Varying a minibinder against ribosomal protein uL13

The target is large ribosomal subunit protein uL13 from Acidobacteriota.

Target sequence: MGTYLAKARRGRVRWRLLDAEGWVLGRLAARASLVLTGKAFPDYTPHVDHREGLIVINAEKVRLTGKKLDEKLYRHYTGYPGGLKETSARRMLETRPERLIREAIEGMLPKTRLGERMAARLKVYAGPTHPHAAQDPEPLSFER

Starting binder sequence: GDDEEEREWRKWTAMLNIIVVEDFIEEVKEAIEKDPGSEMLNEYLSVQEMILQYHINELERVSQ

Structure prediction before any mutation:
Amino acid sequence: MGTYLAKARRGRVRWRLLDAEGWVLGRLAARASLVLTGKAFPDYTPHVDHREGLIVINAEKVRLTGKKLDEKLYRHYTGYPGGLKETSARRMLETRPERLIREAIEGMLPKTRLGERMAARLKVYAGPTHPHAAQDPEPLSFER
Amino acid sequence: GDDEEEREWRKWTAMLNIIVVEDFIEEVKEAIEKDPGSEMLNEYLSVQEMILQYHINELERVSQ
């Protein structure tokens, strides 16, 4: 029974939808990586490609700052606060929000061939719409 | 130019990833304290520590 159900999911990607609006980037990236690895779900099994897919919308509305992030940037960077790095982060969000979100999420995935497959199932969109209605993505209900 | 912007982007994303992974490692360690026998949590911690080292190495490489 359980073995059959696990094998039945191998051939199809289960798509999930995550709305980035209101999330602090680091918390978003951590939760998104749990979805892509399958660790967010009770049927997780190590070393198996769970074929979880994630669609992120409203990437342009993610929040770059939180108290912990600001404090850690200050400690790690000689040019922070008020230096070039904070300005660069805001510029990156304004110009390439999809890349910013993608790289933050991918940076938490394993650096293996399996992790590359997980990254390939990540779709990121700057605005509120996406072209994947046919995949019937399931909205995630993580707390922000 | 474009090469300098790409280098700055890589440095910023490496630093962001270090900070985010360090925060997540702290959360996982707290979860392990509440369930110290969890093989899943301990394996996940080990993976995240390897990812952290990857980003530290990347920051060093792009800062040279």

Every structure here, and every verdict on whether binding improves, weakens or holds, is computed rather than measured.

1. E6D shortens a glutamate in the binder's first helix that forms salt bridges with target R96 and R99. For predicted binding, the replacement is harmful, and the starting design remains the parent. Aspartate reaches only R99, and binder W9 loses its hydrogen bond to target E103. The charge is unchanged, so reach probably matters.

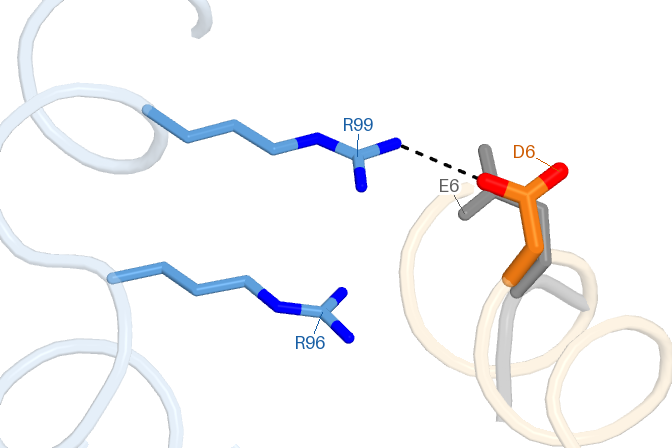
E6D beside target R96 and R99, with the old side chain gray, the new one orange and target residues blue. Only one of the repeated predictions is pictured each time, with dashes for its possible hydrogen bonds; the text counts only contacts that most of the models share.

2. W9H replaces a first-helix tryptophan that lies against target M92, R96, R99 and L100 and hydrogen-bonds to E103. The computed call: far worse. No reliable bound arrangement emerges, but the smaller, more polar histidine probably cannot cover the same surface.

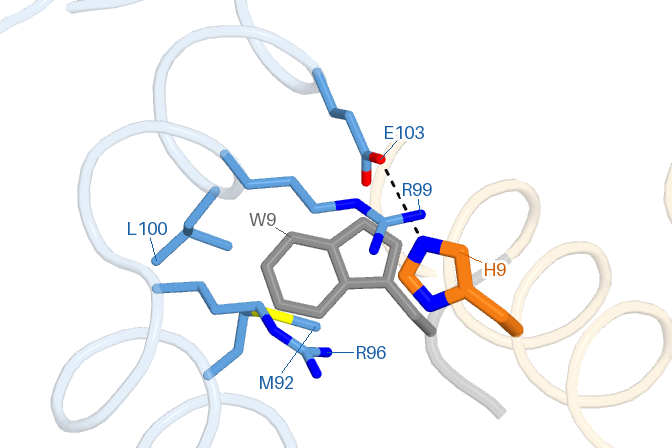
W9H with target M92, R96, R99, L100 and E103.

3. W12H, V20N and H55R come together. Binder W12 touches target A89, M92 and L100, binder V20 meets target G26 and M108, and second-helix H55 hydrogen-bonds to the backbone of target G107. This variant is predicted to engage the target far less strongly than the parent. Its placement is uncertain. Making hydrophobic contacts polar may be costly, though no single replacement can be blamed.

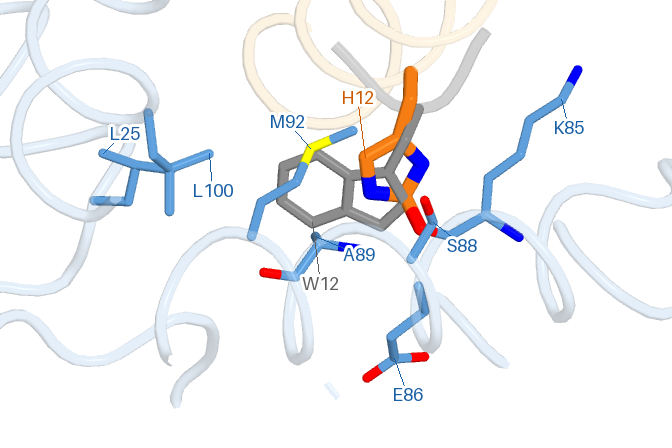
W12H with nearby target residues, including A89, M92 and L100.

4. L16E replaces a first-helix leucine resting on target L25 and L69. Here the prediction is much worse binding. The complex cannot be modelled with confidence, plausibly because a carboxylate is costly to bury among leucines.

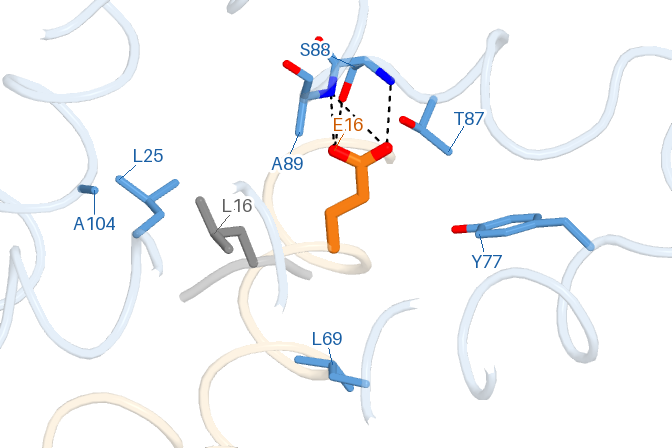
L16E amid target residues including L25, L69 and Y77.

5. N17Y enlarges a first-helix asparagine that only grazes target E103, A104 and G107. It is expected to render the binder far less potent at binding than the parent. There is no dependable structure to inspect, but the ring may be too bulky for the gap.

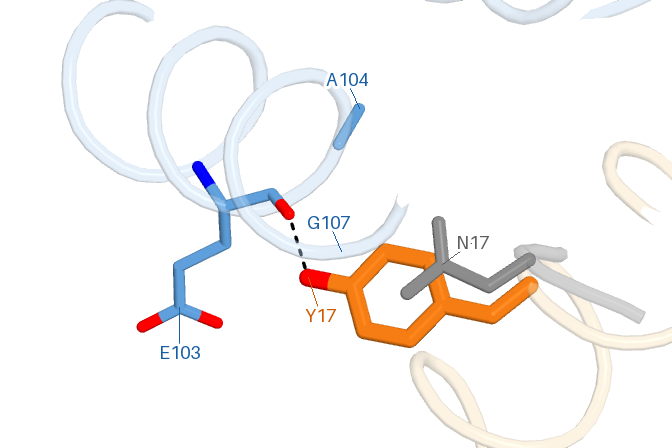
N17Y with target E103, A104 and G107.

6. T13M changes a first-helix threonine that leans on target E103. The result is modelled as a much tighter binder and becomes the parent. Methionine touches target M92, L100, E103 and A104. Its flexible, nonpolar chain probably fills space that threonine cannot reach, outweighing the salt bridges lost by binder E26 and E27.

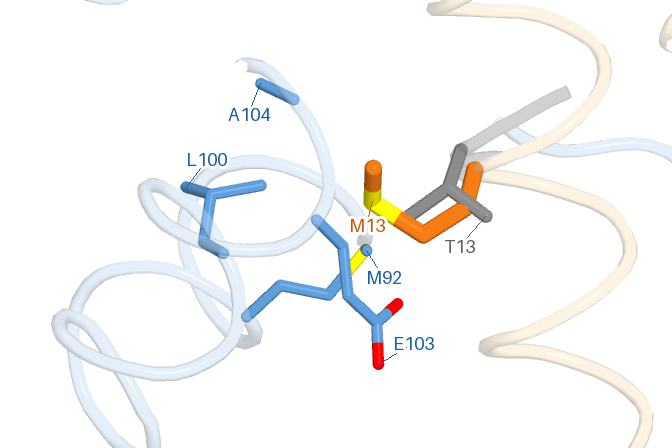
T13M with target M92, L100, E103 and A104.

7. Y44W enlarges a ring in the binder's second helix that contacts target L34 and K39. For predicted binding, the replacement is inconsequential, so the parent stays. Tryptophan meets the same residues, and its extra surface apparently adds little.

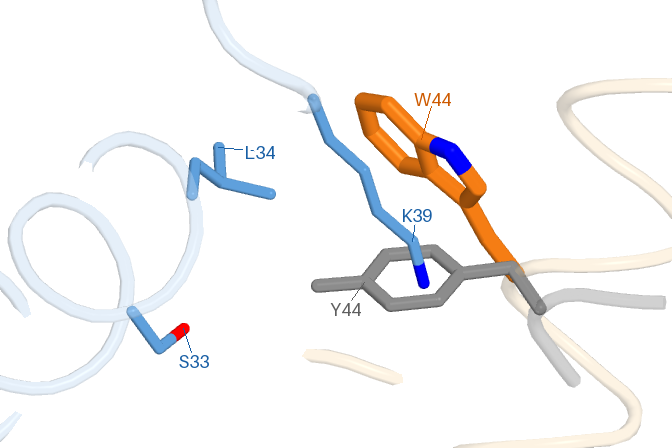
Binder Y44W with target S33, L34 and K39.

8. D23P replaces a first-helix aspartate that, in this parent, rests against target K68. The predicted call: far worse. Proline only brushes target K72, and binder E6, M13 and L16 also lose contacts. Lacking a backbone amide hydrogen, proline probably distorts the helix that holds them in place.

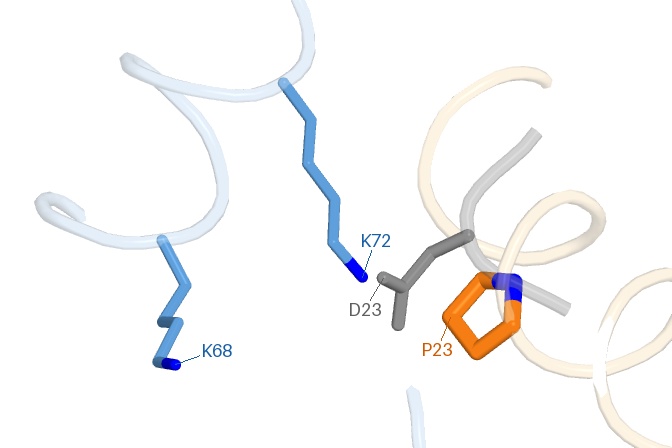
D23P with target K68 and K72.

9. Y44I swaps the binder tyrosine lying on target L34 and K39 for a branched aliphatic residue. The variant is predicted to engage the target more strongly than the parent and is carried forward. Isoleucine keeps the K39 contact, binder M40 gains one, and binder E43 forms a salt bridge with target K39 and a hydrogen bond with target Y44. A smaller side chain may let these neighbours settle closer.

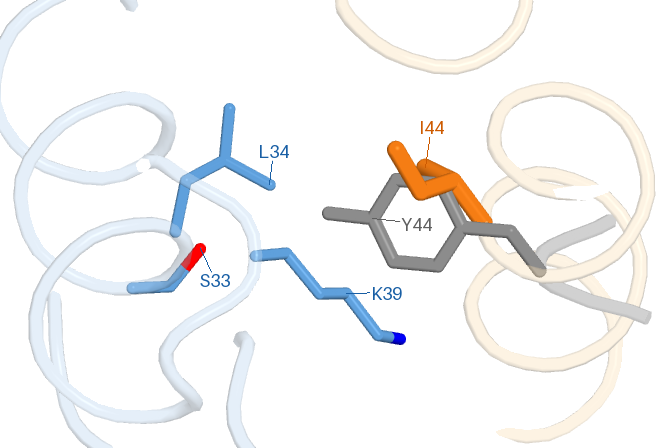
Binder Y44I with target S33, L34 and K39.

10. E5M replaces a glutamate early in the first helix that pairs with target R96. The modelled binding is about the same, and the parent is kept. Methionine merely skims target R91, suggesting that this salt bridge is dispensable.

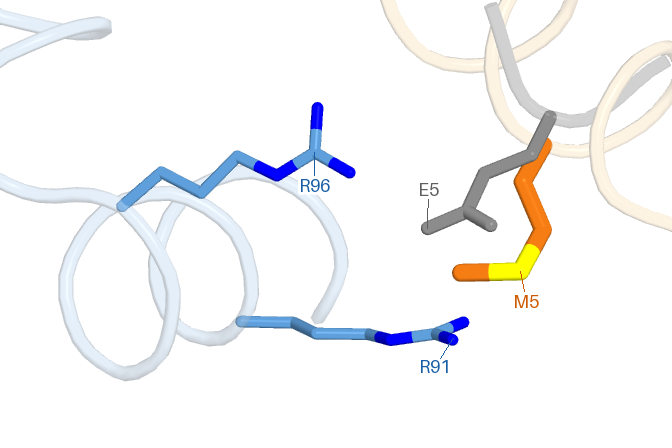
E5M with target R91 and R96.

11. E43N alters the second-helix glutamate that bonds to target K39 and Y44. It is expected to leave the binder about as potent at binding as the parent, and is not adopted. Asparagine gives up target Y44 but hydrogen-bonds to K39, so a negative charge seems unnecessary here.

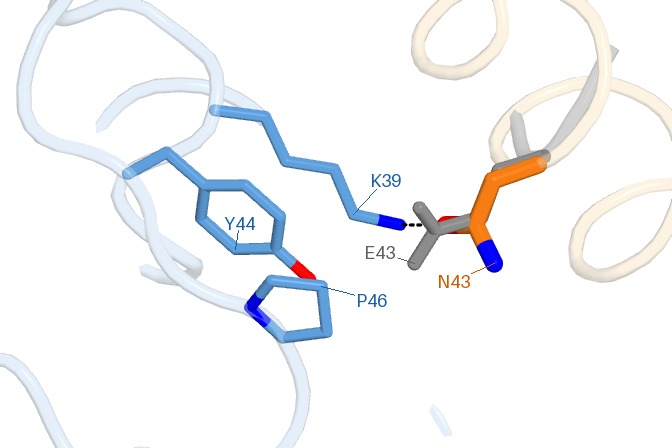
E43N with target K39, Y44 and P46.

12. L16A trims the first-helix leucine, which now rests on target L25. The result is computed to be about as tight a binder as the parent, which stays. Alanine makes only glancing contact with target L73. Although the parents differ, this suggests that L16E suffers more from its charge than from losing leucine.

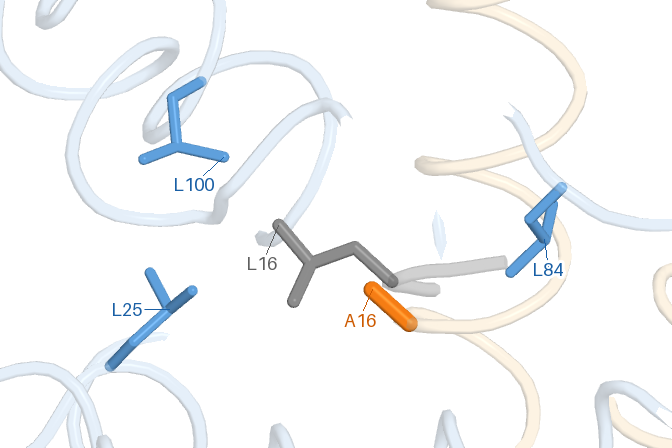
L16A with target L25, L84 and L100.

13. M13Q, M40N and E43L span both helices. Binder M13 sits against target L100, E103 and A104, while binder M40 and E43 both engage target K39 and Y44. For predicted binding, the combination is very harmful. Q13 hydrogen-bonds to target E103, N40 finds no lasting partner, and L43 touches only target Y44. Lost methionine packing is a likely cause, though the effects are not separated.

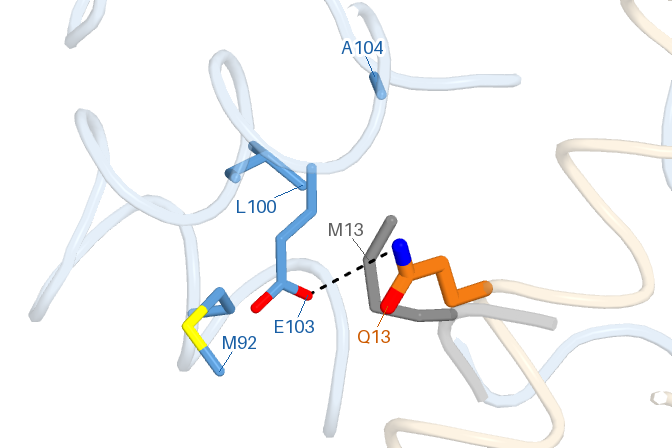
M13Q with target M92, L100, E103 and A104.

14. W12I, V20L and V47D are combined. Binder W12 now touches target L84 and M92, binder V20 meets target G26 and M108, and second-helix V47 lies on target P110. The computed call: better, making this the parent. I12 fits against target A89 and L93, L20 reaches target L25 and G26, and D47 forms a salt bridge with target K39. Binder E8 also gains a hydrogen bond to target Y77. Hydrophobic repacking and the new charge pair may both help, but the credit belongs to the set.

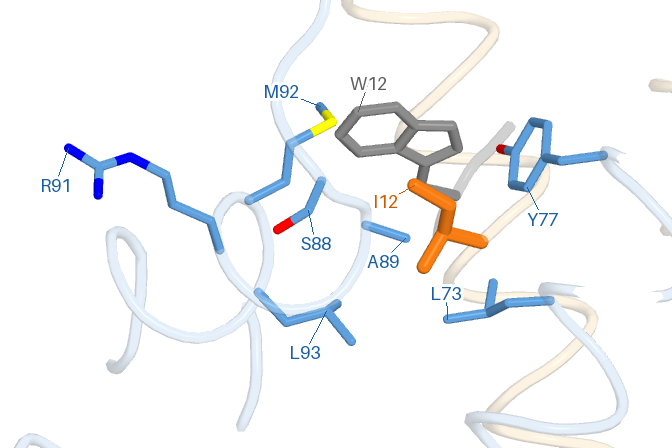
W12I amid target residues including A89, M92 and L93.

15. E8P, I12T and E43D change both helices. Binder E8 contacts target Y77 and M92, binder I12 touches target A89 and L93, and binder E43 meets target K39 and Y44. The variant is predicted to engage the target about as strongly as the parent, which is retained. P8 keeps target M92, T12 hydrogen-bonds to target Y77 and touches M92 and L93, and D43 pairs with target K39. Threonine may make up for the hydrogen bond E8 supplied, and proline may be easier to accommodate early in the helix.

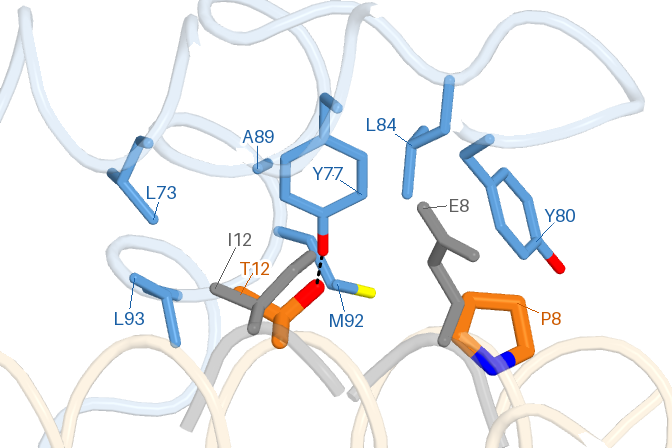
I12T and E8P amid target residues including Y77, A89, M92 and L93.

16. E8R, E43R and Y54W reverse two charges and enlarge a second-helix ring. Binder E8 and E43 hydrogen-bond to target Y77 and Y44 respectively, and binder Y54 lies along target K111. Here the prediction is about the same binding, so the parent stands. R8 rests on target Y80 and M92, R43 on target Y44, and W54 on target K111. Both hydrogen bonds disappear, suggesting that they contribute little or that the new packing compensates.

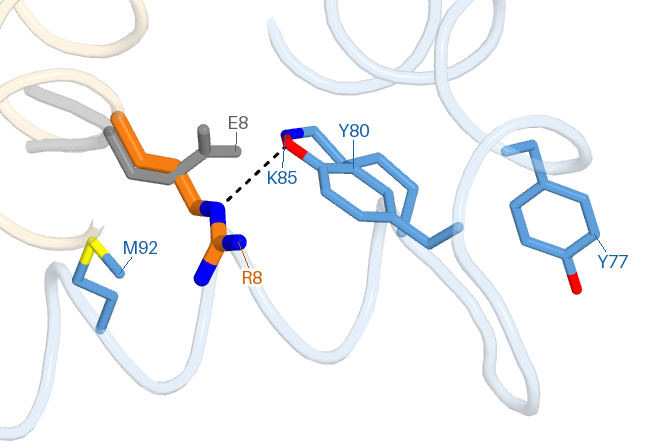
E8R with target Y77, Y80, K85 and M92.

The best design overall is variant 14, which carries W12I, T13M, V20L, Y44I and V47D. It has a confidently modelled interface and is predicted to bind far better than the start.

Final binder sequence: GDDEEEREWRKIMAMLNIILVEDFIEEVKEAIEKDPGSEMLNEILSDQEMILQYHINELERVSQ

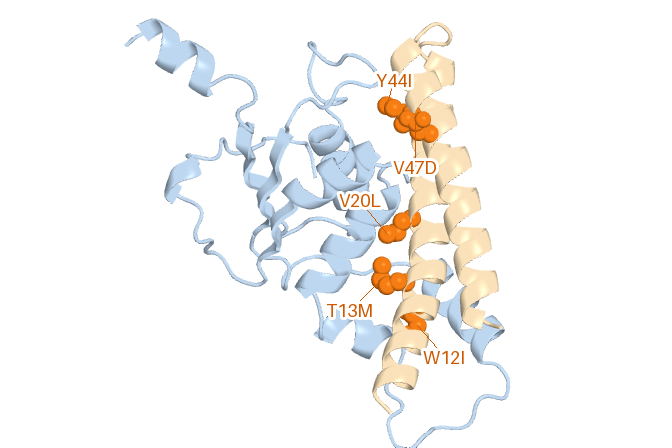
The final complex, with the target pale blue, the binder pale orange and side chains that differ from the start as orange spheres.

Against this target, the predictions favor a largely hydrophobic face on the binder's first helix. The clearest preferences are tryptophan at 9 and methionine at 13, both against target L100 and E103, with glutamate rather than aspartate at 6 beside the target's arginines. Binder I12 and L20 are favored as a set with D47. Binder I19, F24 and I51 add nonpolar contacts, and Q48 and H55 hydrogen-bond to the target backbone, though none of these is varied alone.

On the second helix, the predictions favor isoleucine over an aromatic ring at 44, facing target L34 and K39. Binder positions 5 and 43 appear tolerant, as do 8 and 54 within combined variants, and 16 accepts alanine. The changes to avoid are histidine at 9, negative charge at 16, a bulky ring at 17, proline at 23, and combinations that make several hydrophobic contact residues polar at once.